# A Nanobody Against an HTH MarR-Type Domain: Reading an Interface Swap by Swap

The target is an HTH marR-type domain-containing protein from Actinomycetota.

Target sequence: MTEDELVAGWRDLLSRYHHTWCALDKALRDGHELGASEFEVLDHLAESPCDKPALRMQELGASVHLSQSALSRVVARMEAEGLVSRAMCATDRRGIYVELTEDGRKRHAEAIATHRSVLAAKLA

Starting nanobody, with residues numbered sequentially along the chain: QVQLVESGGGLVQAEGSLRLSCLVSGDLLSSNAVGWYRQAPGKQREFVARINKLGEPFYADSVRGRFTISKDNSKKTLYLQMGSLQPEDTAVYYCRLKADEIYWGQGTQVTVSS

This is the structural model for those sequences.
């Protein structure tokens, strides 16, 4: 693979990512009052295998590809909306867990079809 | 400044009906998601109904088929028509607007007697 082919491939990936992300963000905001990042948080929390859908902030940040400071701002907004809540982990001095509330679970269930439809239209 | 003023609450017998109103300041009603939440004594505030930015209504399972949300942009008013009321619908009902920030009204009391 030439350097030119590598760079062109990278730019194609960035373009597809950007257009898909913008489409997701618009559809989710218009239909479900969620940003694309907020939906990613809900989606990952809903996938949690625990008896309570919860993830540590460090794990969640890695999963949604946000810095801890950016994630903290997203989580704070979602908590103010009643979609998630934070809890301290008793066994981890710096371990803050984010858990899905009942309203958060319902909003995720409402929005998932919109999210998957946009993915299908943009990536399939 | 954003203001939301609920009205129409009161005491009603079971199986009765009530219509709540929420007056929304400015032109915010037409372009933002708006809805109703309620809080019963000793419970957390819970979702009741909303209209999204596309005008589509959503309802909590507990009220689907009994409550109807609507709005009149010319009167700057959001409505909740509540039918087949039961004692478990007793709560303070809050109007909510989602713009750049979330705004809440002060609430109106609905009491359903058995």
């Amino acid at each position: 693979m030439t350097e030119d082919e590598l760079v062109a491939g990278w730019r194609d990936l960035l373009s597809r990512y950007h257009h898909t992300w913008c489409a997701l963000d618009k559809a989710l905001r218009d239909g479900h009052e969620l940003g694309a990042s907020e939906f990613e948080v809900l989606d990952h929390l809903a996938e949690s295998p625990c008896d309570k859908p919860a993830l540590r902030m460090q794990e969640l940040g890695a999963s949604v590809h946000l810095s801890q400071s950016a994630l903290s701002r997203v989580v704070a907004r979602m908590e103010a909306e009643g979609l998630v809540s934070r809890a301290m982990c008793a066994t981890d001095r710096r371990g803050i867990y984010v858990e899905l509330t009942e309203d958060g679970r319902k909003r995720h269930a409402e929005a998932i079809a919109t999210h998957r439809s946009v993915l299908a239209a943009k990536l399939a | 400044q954003v203001q939301l003023v609920e009205s129409g609450g009161g005491l009603v017998q079971a199986e009765g009906s009530l219509r709540l109103s929420c007056l929304v300041s400015g032109d915010l009603l037409s372009s933002n998601a708006v809805g109703w939440y309620r809080q019963a004594p000793g419970k957390q505030r819970e979702f009741v109904a909303r209209i999204n930015k596309l005008g589509e209504p959503f309802y909590a399972d507990s009220v689907r088929g009994r409550f109807t949300i609507s709005k009149d942009n010319s009167k700057k008013t959001l409505y909740l028509q509540m039918g087949s009321l039961q004692p478990e619908d007793t709560a303070v009902y809050y109007c909510r607007l989602k713009a750049d920030e979330i705004y809440w009204g002060q609430g109106t009391q609905v009491t359903v007697s058995s």

Every structure and every outcome below was computed; the changes in binding are predictions, and none was measured.

## Step 1: Aspartate 100 to glutamate

The first swap changed the binder's Asp100, in CDR3, to glutamate. The modelled interface was essentially unchanged, so the starting design remained the current lead. Neither Asp100 nor Glu100 held a steady contact with the target. Both side chains are negatively charged and differ only in length, which probably explains why so little changed.

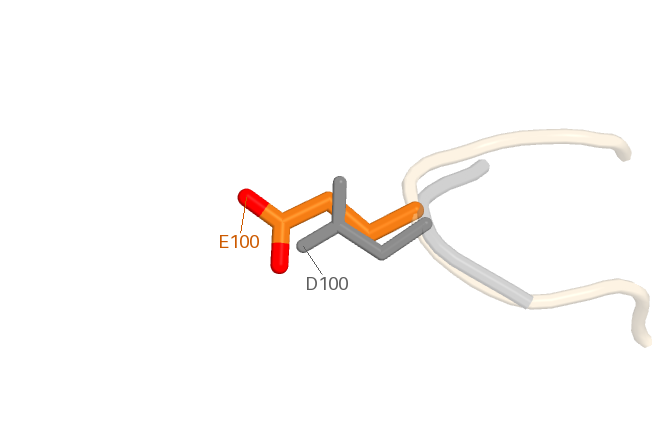
Aspartate 100 to glutamate, with the old side chain in gray and the new one in orange; no target residue (these would be blue) lies close enough to be drawn. In every panel, a dashed line is a polar contact in that particular model; some don't hold up in repeat predictions, and the text doesn't count them.

## Step 2: Alanine 33 to valine, arginine 50 to glutamate

This step paired a CDR1 swap, Ala33 to valine, with a CDR2 swap, Arg50 to glutamate. The pair was predicted to bind more weakly and was not kept. In the current lead, Ala33 packed against the target's Glu33, while Arg50 formed salt bridges with the target's Glu33 and Glu110 and lay near its Arg107, a like charge. With both swaps in place, the model no longer settled on a reliable arrangement. Reversing the charge at position 50 likely set glutamate against glutamate, although the valine may have contributed.

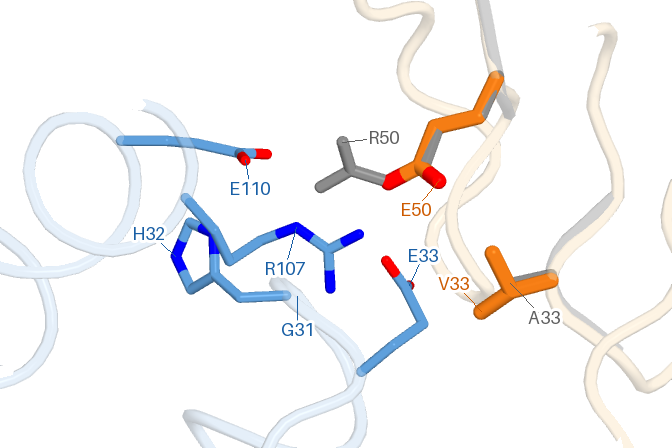
Arginine 50 to glutamate and alanine 33 to valine, laid onto the earlier design's pose, with target residues Gly31, His32, Glu33, Arg107 and Glu110.

## Step 3: Arginine 50 to glycine, leucine 54 to phenylalanine

Here two CDR2 positions changed: Arg50 became glycine and Leu54 became phenylalanine. The modelled interface deteriorated, and the lead stayed as it was. Arg50 had its salt bridges to Glu33 and Glu110 to lose, and Leu54 had been packing on the target's Asp30. Neither replacement could be placed with confidence. Glycine has no side chain to carry a charge, a likely part of the loss, but the larger ring at position 54 cannot be ruled out.

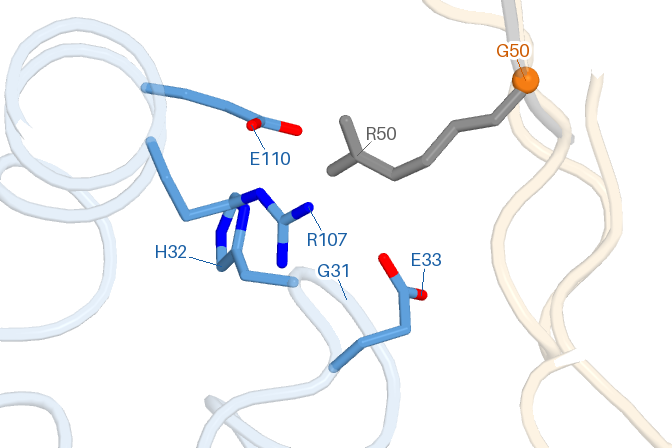
Arginine 50 to glycine, laid onto the earlier design's pose, with target residues Gly31, His32, Glu33, Arg107 and Glu110.

## Step 4: Alanine 33 to glycine, isoleucine 102 to serine

Ala33 in CDR1 was changed to glycine, and Ile102 in CDR3 to serine. Together they were predicted to be advantageous, and both were carried forward into a new current lead. Gly33 kept only a slight touch on the target's Glu33. At position 102, isoleucine had packed on the target's Glu81, whereas serine formed a hydrogen bond with it. Elsewhere, the binder's Tyr37 gained a hydrogen bond to Arg107, and the side chain of Gln44 gained one to the backbone of Glu79 as well as packing on Gly82. A polar serine plausibly suits a charged glutamate better than a greasy isoleucine does, but the two swaps were not separated.

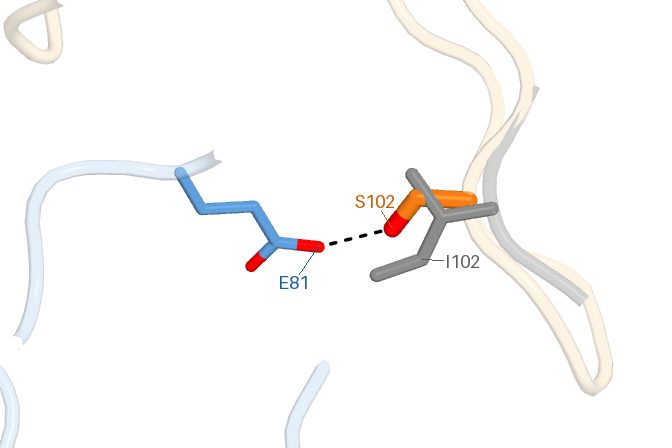
Isoleucine 102 to serine, with the old binder laid onto the new pose and target residue Glu81 shown.

## Step 5: Arginine 50 to proline

A single swap turned Arg50 into proline. It was predicted to be severely damaging, and the lead was retained. Arg50 was still bridging Glu33 and Glu110 while packing on Glu33 and Arg107; with proline there, no dependable interface was modelled. Because nothing else changed, the loss belongs to this position. Proline carries no charge to answer the two glutamates, which is the simplest likely reason.

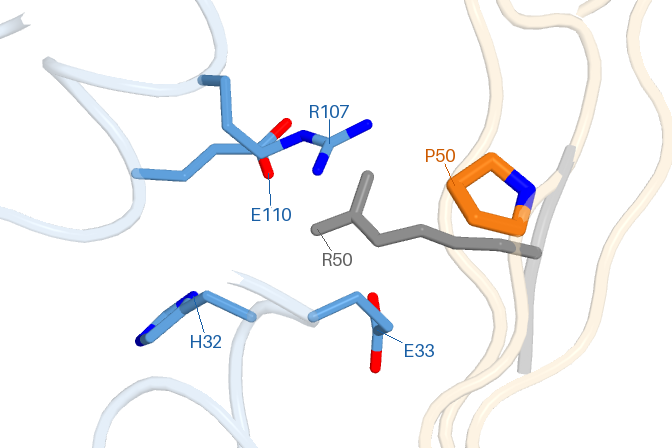
Arginine 50 to proline, laid onto the earlier design's pose, with target residues His32, Glu33, Arg107 and Glu110.

## Step 6: Leucine 54 to methionine, phenylalanine 58 to isoleucine, arginine 96 to glutamate

Two CDR2 swaps, Leu54 to methionine and Phe58 to isoleucine, were joined by Arg96 to glutamate in CDR3. The modelled interface deteriorated greatly, and none of the three was kept. In the lead, Leu54 packed on Asp30 and Phe58 on Glu110, while Arg96 packed on Glu33 and formed a salt bridge with Glu81, despite the nearby Arg107. All three replacements lacked a trustworthy placement. The charge reversal at 96 is a reasonable suspect, since it would face acidic residues with another acid, but the blame cannot be divided.

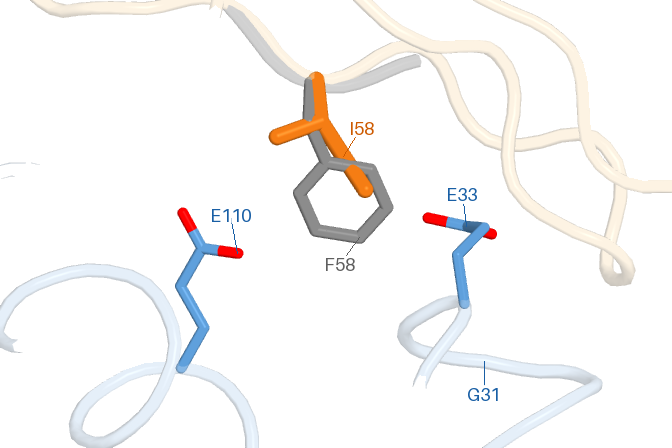
Phenylalanine 58 to isoleucine, laid onto the earlier design's pose, with target residues Gly31, Glu33 and Glu110.

## Step 7: Phenylalanine 58 to tyrosine, alanine 99 to proline

Phe58 in CDR2 became tyrosine, and Ala99 in CDR3 became proline. Binding was predicted to be far weaker, so the lead did not change. Phe58 had packed on Glu110, and the backbone of Ala99 had made a hydrogen bond to the target's Arg29. Neither contact could be relied on afterwards. Tyrosine stays aromatic and close in size to phenylalanine, so the stiffer proline may have been the more disruptive change; the pair leaves that unproven.

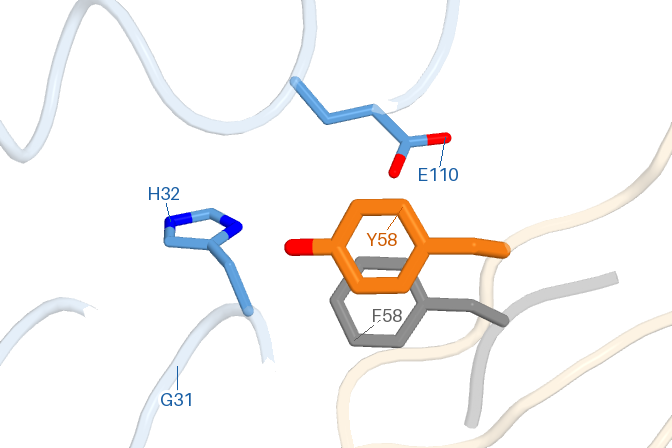
Phenylalanine 58 to tyrosine, with target residues Gly31, His32 and Glu110.

## Step 8: Glycine 33 to lysine, arginine 50 to tryptophan, asparagine 52 to valine

This step combined Gly33 to lysine in CDR1 with Arg50 to tryptophan and Asn52 to valine in CDR2. The combination was predicted to be highly damaging and was set aside. Arg50 had held its two salt bridges, and Asn52 had packed on the target's Gly31 while its side chain hydrogen-bonded to that residue's backbone. Gly33 had only grazed Glu33. The model gave no convincing home to any of the new side chains. Tryptophan is large but uncharged and valine is nonpolar, so both likely gave up polar partnerships, though their shares are unknown.

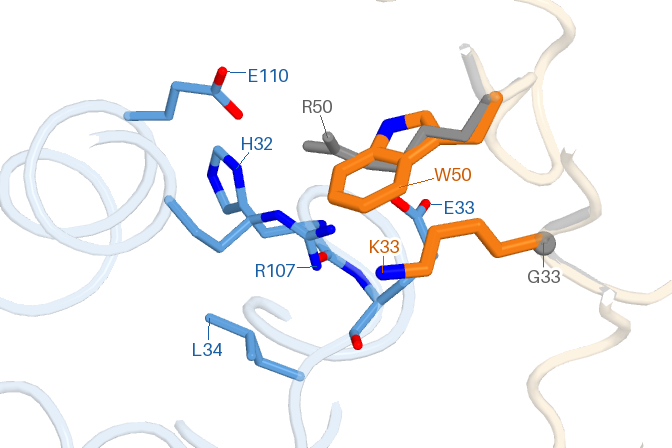
Arginine 50 to tryptophan and glycine 33 to lysine, laid onto the earlier design's pose, with target residues His32, Glu33, Leu34, Arg107 and Glu110.

## Step 9: Leucine 54 to lysine

Leu54, in CDR2, was swapped alone for lysine. The predicted loss of binding was large, and leucine stayed in the lead. Leu54 had been packing on the target's Asp30; Lys54 came with no reliable interface at all. On charge alone, a lysine near an aspartate looks sensible, so the contacts do not explain this result.

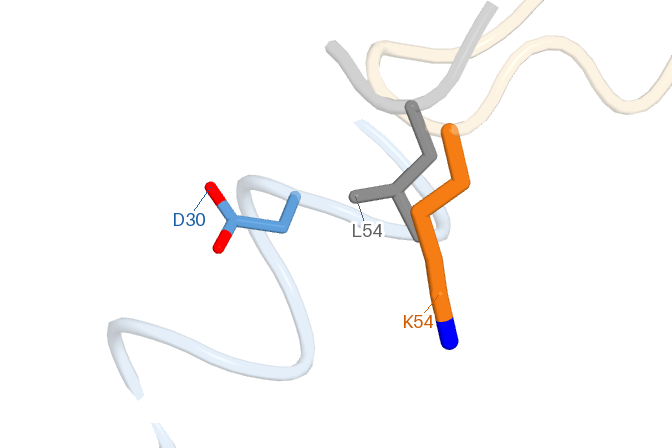
Leucine 54 to lysine, with target residue Asp30.

## Step 10: Arginine 50 to glutamate, serine 102 to arginine

Arg50 in CDR2 was changed to glutamate while Ser102 in CDR3 was changed to arginine. The modelled interface became much worse, and the lead stood. The swaps put at risk Arg50's bridges to Glu33 and Glu110 and Ser102's hydrogen bond to Glu81, and neither new residue was confidently placed. An arginine near Glu81 might seem attractive, but any benefit did not rescue the pair. The acid at position 50, facing two target acids, is a likely contributor.

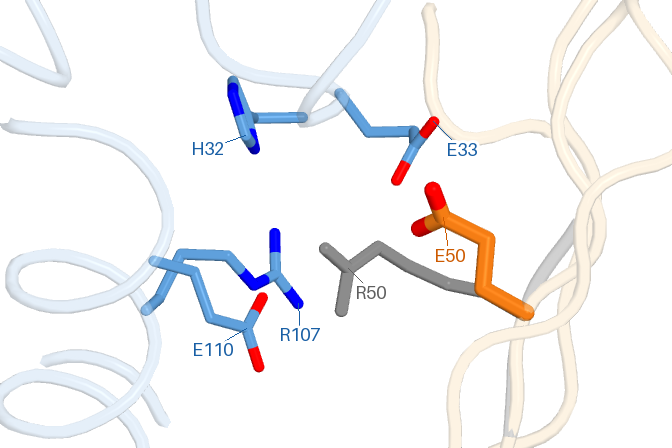
Arginine 50 to glutamate, laid onto the earlier design's pose, with target residues His32, Glu33, Arg107 and Glu110.

## Step 11: Valine 34 to alanine, lysine 98 to arginine, aspartate 100 to glutamate

Val34 in CDR1 became alanine, while in CDR3 Lys98 became arginine and Asp100 became glutamate. The trio was predicted to bind more tightly, and all three swaps entered the new current lead. Lys98 had packed on Glu33 and bridged Glu38 and Glu81. Arg98 kept the packing and the Glu38 bridge, and its side chain added a hydrogen bond to the backbone of Glu33; it lost the Glu81 bridge and sat near the like-charged Arg29 and Arg77. Position 34 made no steady contact before or after, and residue 100 only brushed Arg29 in both versions. Arginine's greater capacity for hydrogen bonding may have helped, but the gain belongs to the set.

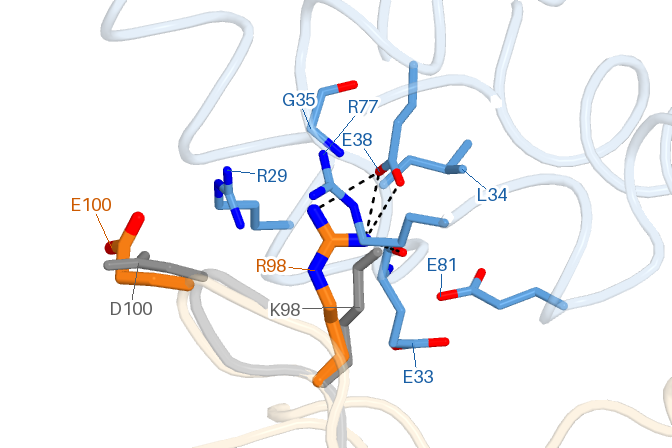
Lysine 98 to arginine and aspartate 100 to glutamate, with target residues Arg29, Glu33, Leu34, Gly35, Glu38, Arg77 and Glu81.

## Step 12: Arginine 98 to lysine, serine 102 to proline

Two CDR3 swaps returned position 98 to lysine and made Ser102 a proline. The pair was predicted to bind more weakly, and the lead kept Arg98 and Ser102. Lys98 bridged both Glu38 and Glu81 but lacked the hydrogen bond to Glu33's backbone. Pro102 still packed on Arg77, yet the serine's hydrogen bond to Glu81 was gone, as was Phe58's packing on Glu110. Losing polar contacts probably outweighed the extra salt bridge.

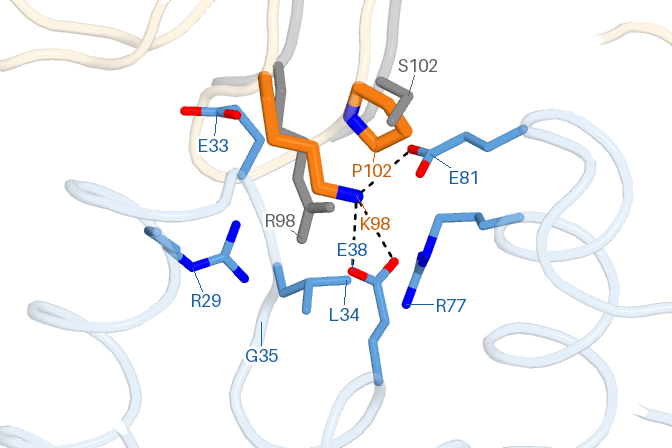
Arginine 98 to lysine and serine 102 to proline, with target residues Arg29, Glu33, Leu34, Gly35, Glu38, Arg77 and Glu81.

## Step 13: Arginine 98 to lysine, serine 102 to alanine

The same lysine at position 98 was now paired with alanine at 102. The predicted damage was large, and the lead was unchanged. This time Lys98 kept the hydrogen bond to Glu33's backbone and bridged Glu38 and Glu81. Ala102, however, only skimmed Arg77 and Glu81, without the serine's hydrogen bond. Gln44 also lost a hydrogen bond to the backbone of Val84, and Arg50 lost its packing on Glu33. Alanine's lack of a polar group is a plausible part of the cause, though the lysine was changed alongside it.

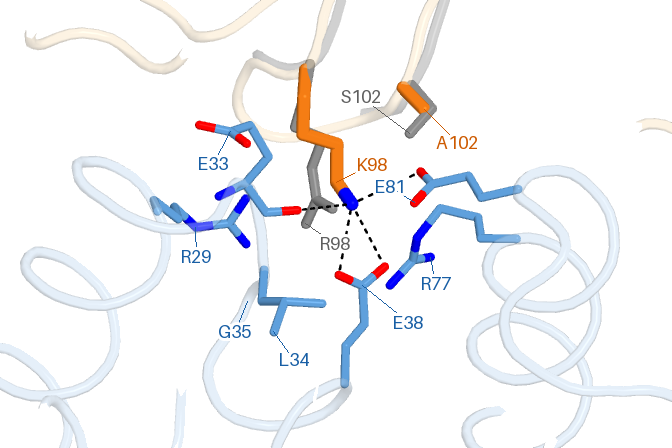
Arginine 98 to lysine and serine 102 to alanine, with target residues Arg29, Glu33, Leu34, Gly35, Glu38, Arg77 and Glu81.

## Step 14: Arginine 50 to aspartate, lysine 53 to glutamate, arginine 96 to asparagine

Arg50 and Lys53 in CDR2 became acids, aspartate and glutamate, and Arg96 in CDR3 became asparagine. Binding was predicted to weaken drastically, and all three swaps were dropped. Arg50 had bridged Glu33 and Glu110, Lys53 had bridged Asp30, and Arg96 had bridged Glu81. No replacement found a dependable position. Removing three positive charges from an acidic surface, and adding two negative ones, likely turned attraction into repulsion; the individual costs remain unknown.

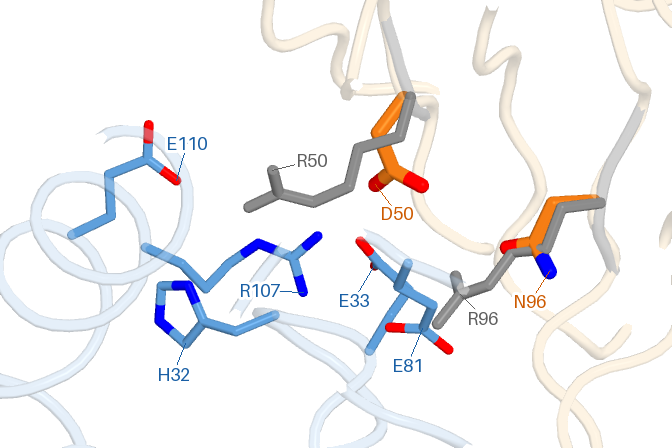
Arginine 50 to aspartate and arginine 96 to asparagine, laid onto the earlier design's pose, with target residues His32, Glu33, Glu81, Arg107 and Glu110.

## Step 15: Glycine 33 to phenylalanine

In CDR1, Gly33 alone was replaced with phenylalanine. The swap was predicted to be severely damaging, and glycine was retained. Gly33 had made only a slight touch on the target's Glu33, yet with Phe33 the interface could not be modelled reliably. The likely problem is bulk: a large aromatic ring took the place of a residue with no side chain.

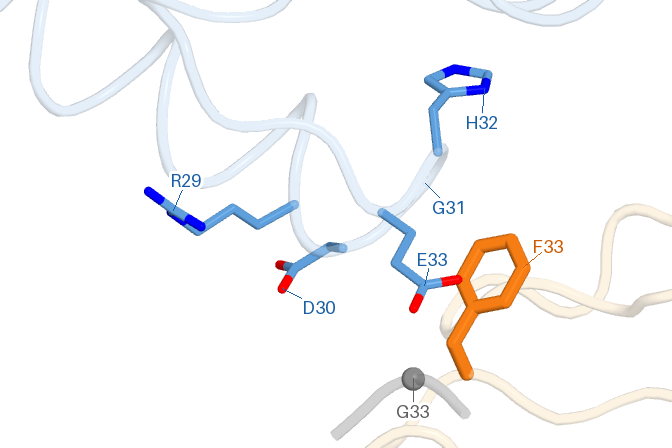
Glycine 33 to phenylalanine, with target residues Arg29, Asp30, Gly31, His32 and Glu33.

## Step 16: Leucine 54 to lysine

The lysine swap at CDR2 position 54 was made again, now in the newer lead. This time it was predicted to be tolerated, with no clear gain or loss, so leucine stayed. Both Leu54 and Lys54 made only marginal contact with Asp30, and Gln44 lost its hydrogen bond to Val84's backbone. Leucine had less packing to lose here than in step 9, which may be why the swap cost less; the contacts do not settle it.

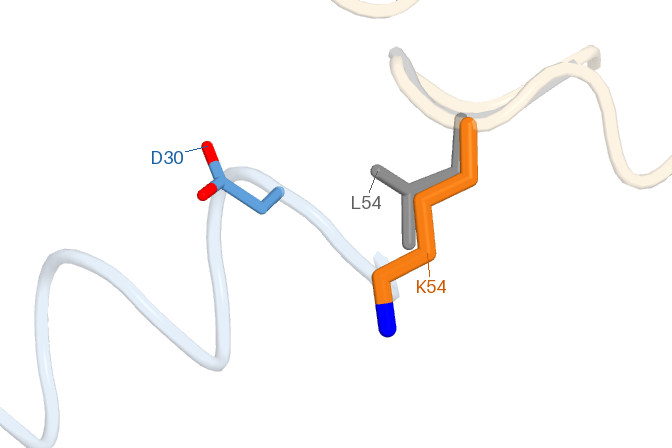
Leucine 54 to lysine, with target residue Asp30.

## Step 17: Proline 57 to leucine

Pro57, in CDR2, was changed to leucine. The modelled interface improved, and Leu57 joined the current lead. Neither residue touched the target steadily. The differences lay elsewhere: Leu54 packed on Asp30 again and Arg98 gained a salt bridge with Glu81, while Arg96 lost its packing on Glu81 and Ser102 its packing on Arg77. An indirect effect through the loop's shape is possible, but the contacts do not show how it would arise.

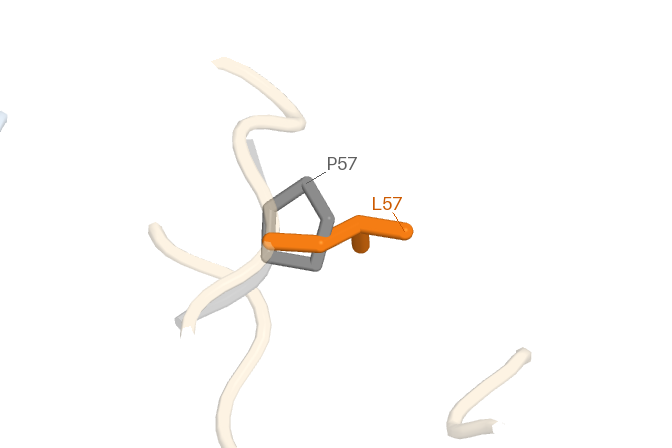
Proline 57 to leucine, with no target residue close enough to be drawn.

## Step 18: Arginine 50 to serine

Arg50 was swapped alone for serine. A large loss of binding was predicted, and arginine was kept. The lead's Arg50 packed on Glu33 and Arg107 and bridged Glu33 and Glu110; Ser50 left no interface the model could support. Serine is polar but small and uncharged, so polarity alone was probably not enough here.

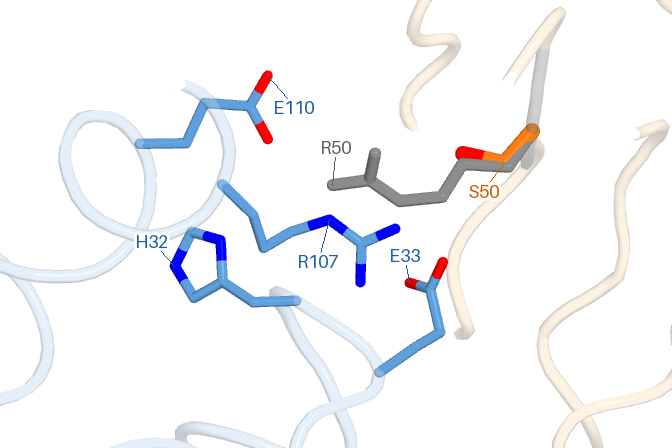
Arginine 50 to serine, laid onto the earlier design's pose, with target residues His32, Glu33, Arg107 and Glu110.

## The best design

The lead from step 17 finished as the overall best, and was predicted to bind far more tightly than the starting design. It carries Gly33, Ala34, Leu57, Arg98, Glu100 and Ser102.

Final nanobody sequence: QVQLVESGGGLVQAEGSLRLSCLVSGDLLSSNGAGWYRQAPGKQREFVARINKLGELFYADSVRGRFTISKDNSKKTLYLQMGSLQPEDTAVYYCRLRAEESYWGQGTQVTVSS

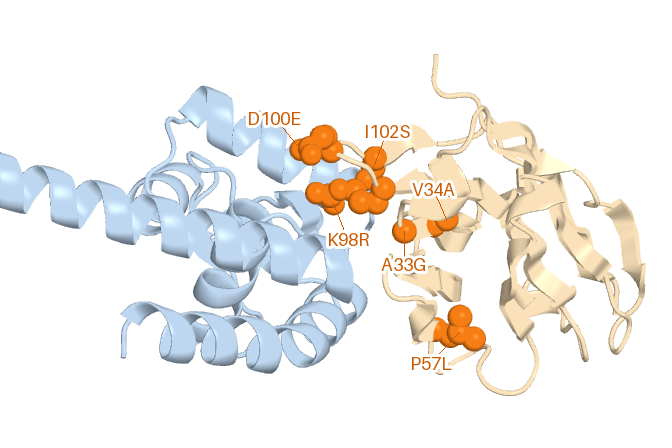
The whole final complex, with the target in pale blue, the binder in pale orange and the side chains that differ from the start as orange spheres.

## What this target wants from a binder

The predictions favor positive charge against the target's acidic surface. Arg50 is the clearest case: it bridges Glu33 and Glu110, and every replacement tried there came with a loss, including proline and serine on their own. Keep arginine, and avoid acids, small residues and uncharged bulk.

Arg96 and Arg98 extend this pattern towards Glu33, Glu38 and Glu81. Swaps at 96 failed only in company, so its importance is inferred. At 98, arginine was favored over lysine, again always alongside other changes. Lys53 suits Asp30, but it too was tested only within a group.

At position 33, the predictions favor glycine. Phenylalanine alone was very damaging, and valine and lysine appeared only in losing combinations, so bulk is best avoided. At 102, a small polar serine that can hydrogen-bond with Glu81 looks best; isoleucine, proline, alanine and arginine all fared worse, though never in isolation.

Asn52 and Phe58 are sensible to keep for their contacts with Gly31 and Glu110, with the caution that their swaps were never tested alone. Leucine is the safer choice at 54, where lysine's effect depended on the surrounding design. Finally, Leu57 shows that a residue without direct contact can still matter to the prediction, so positions behind the interface deserve testing too.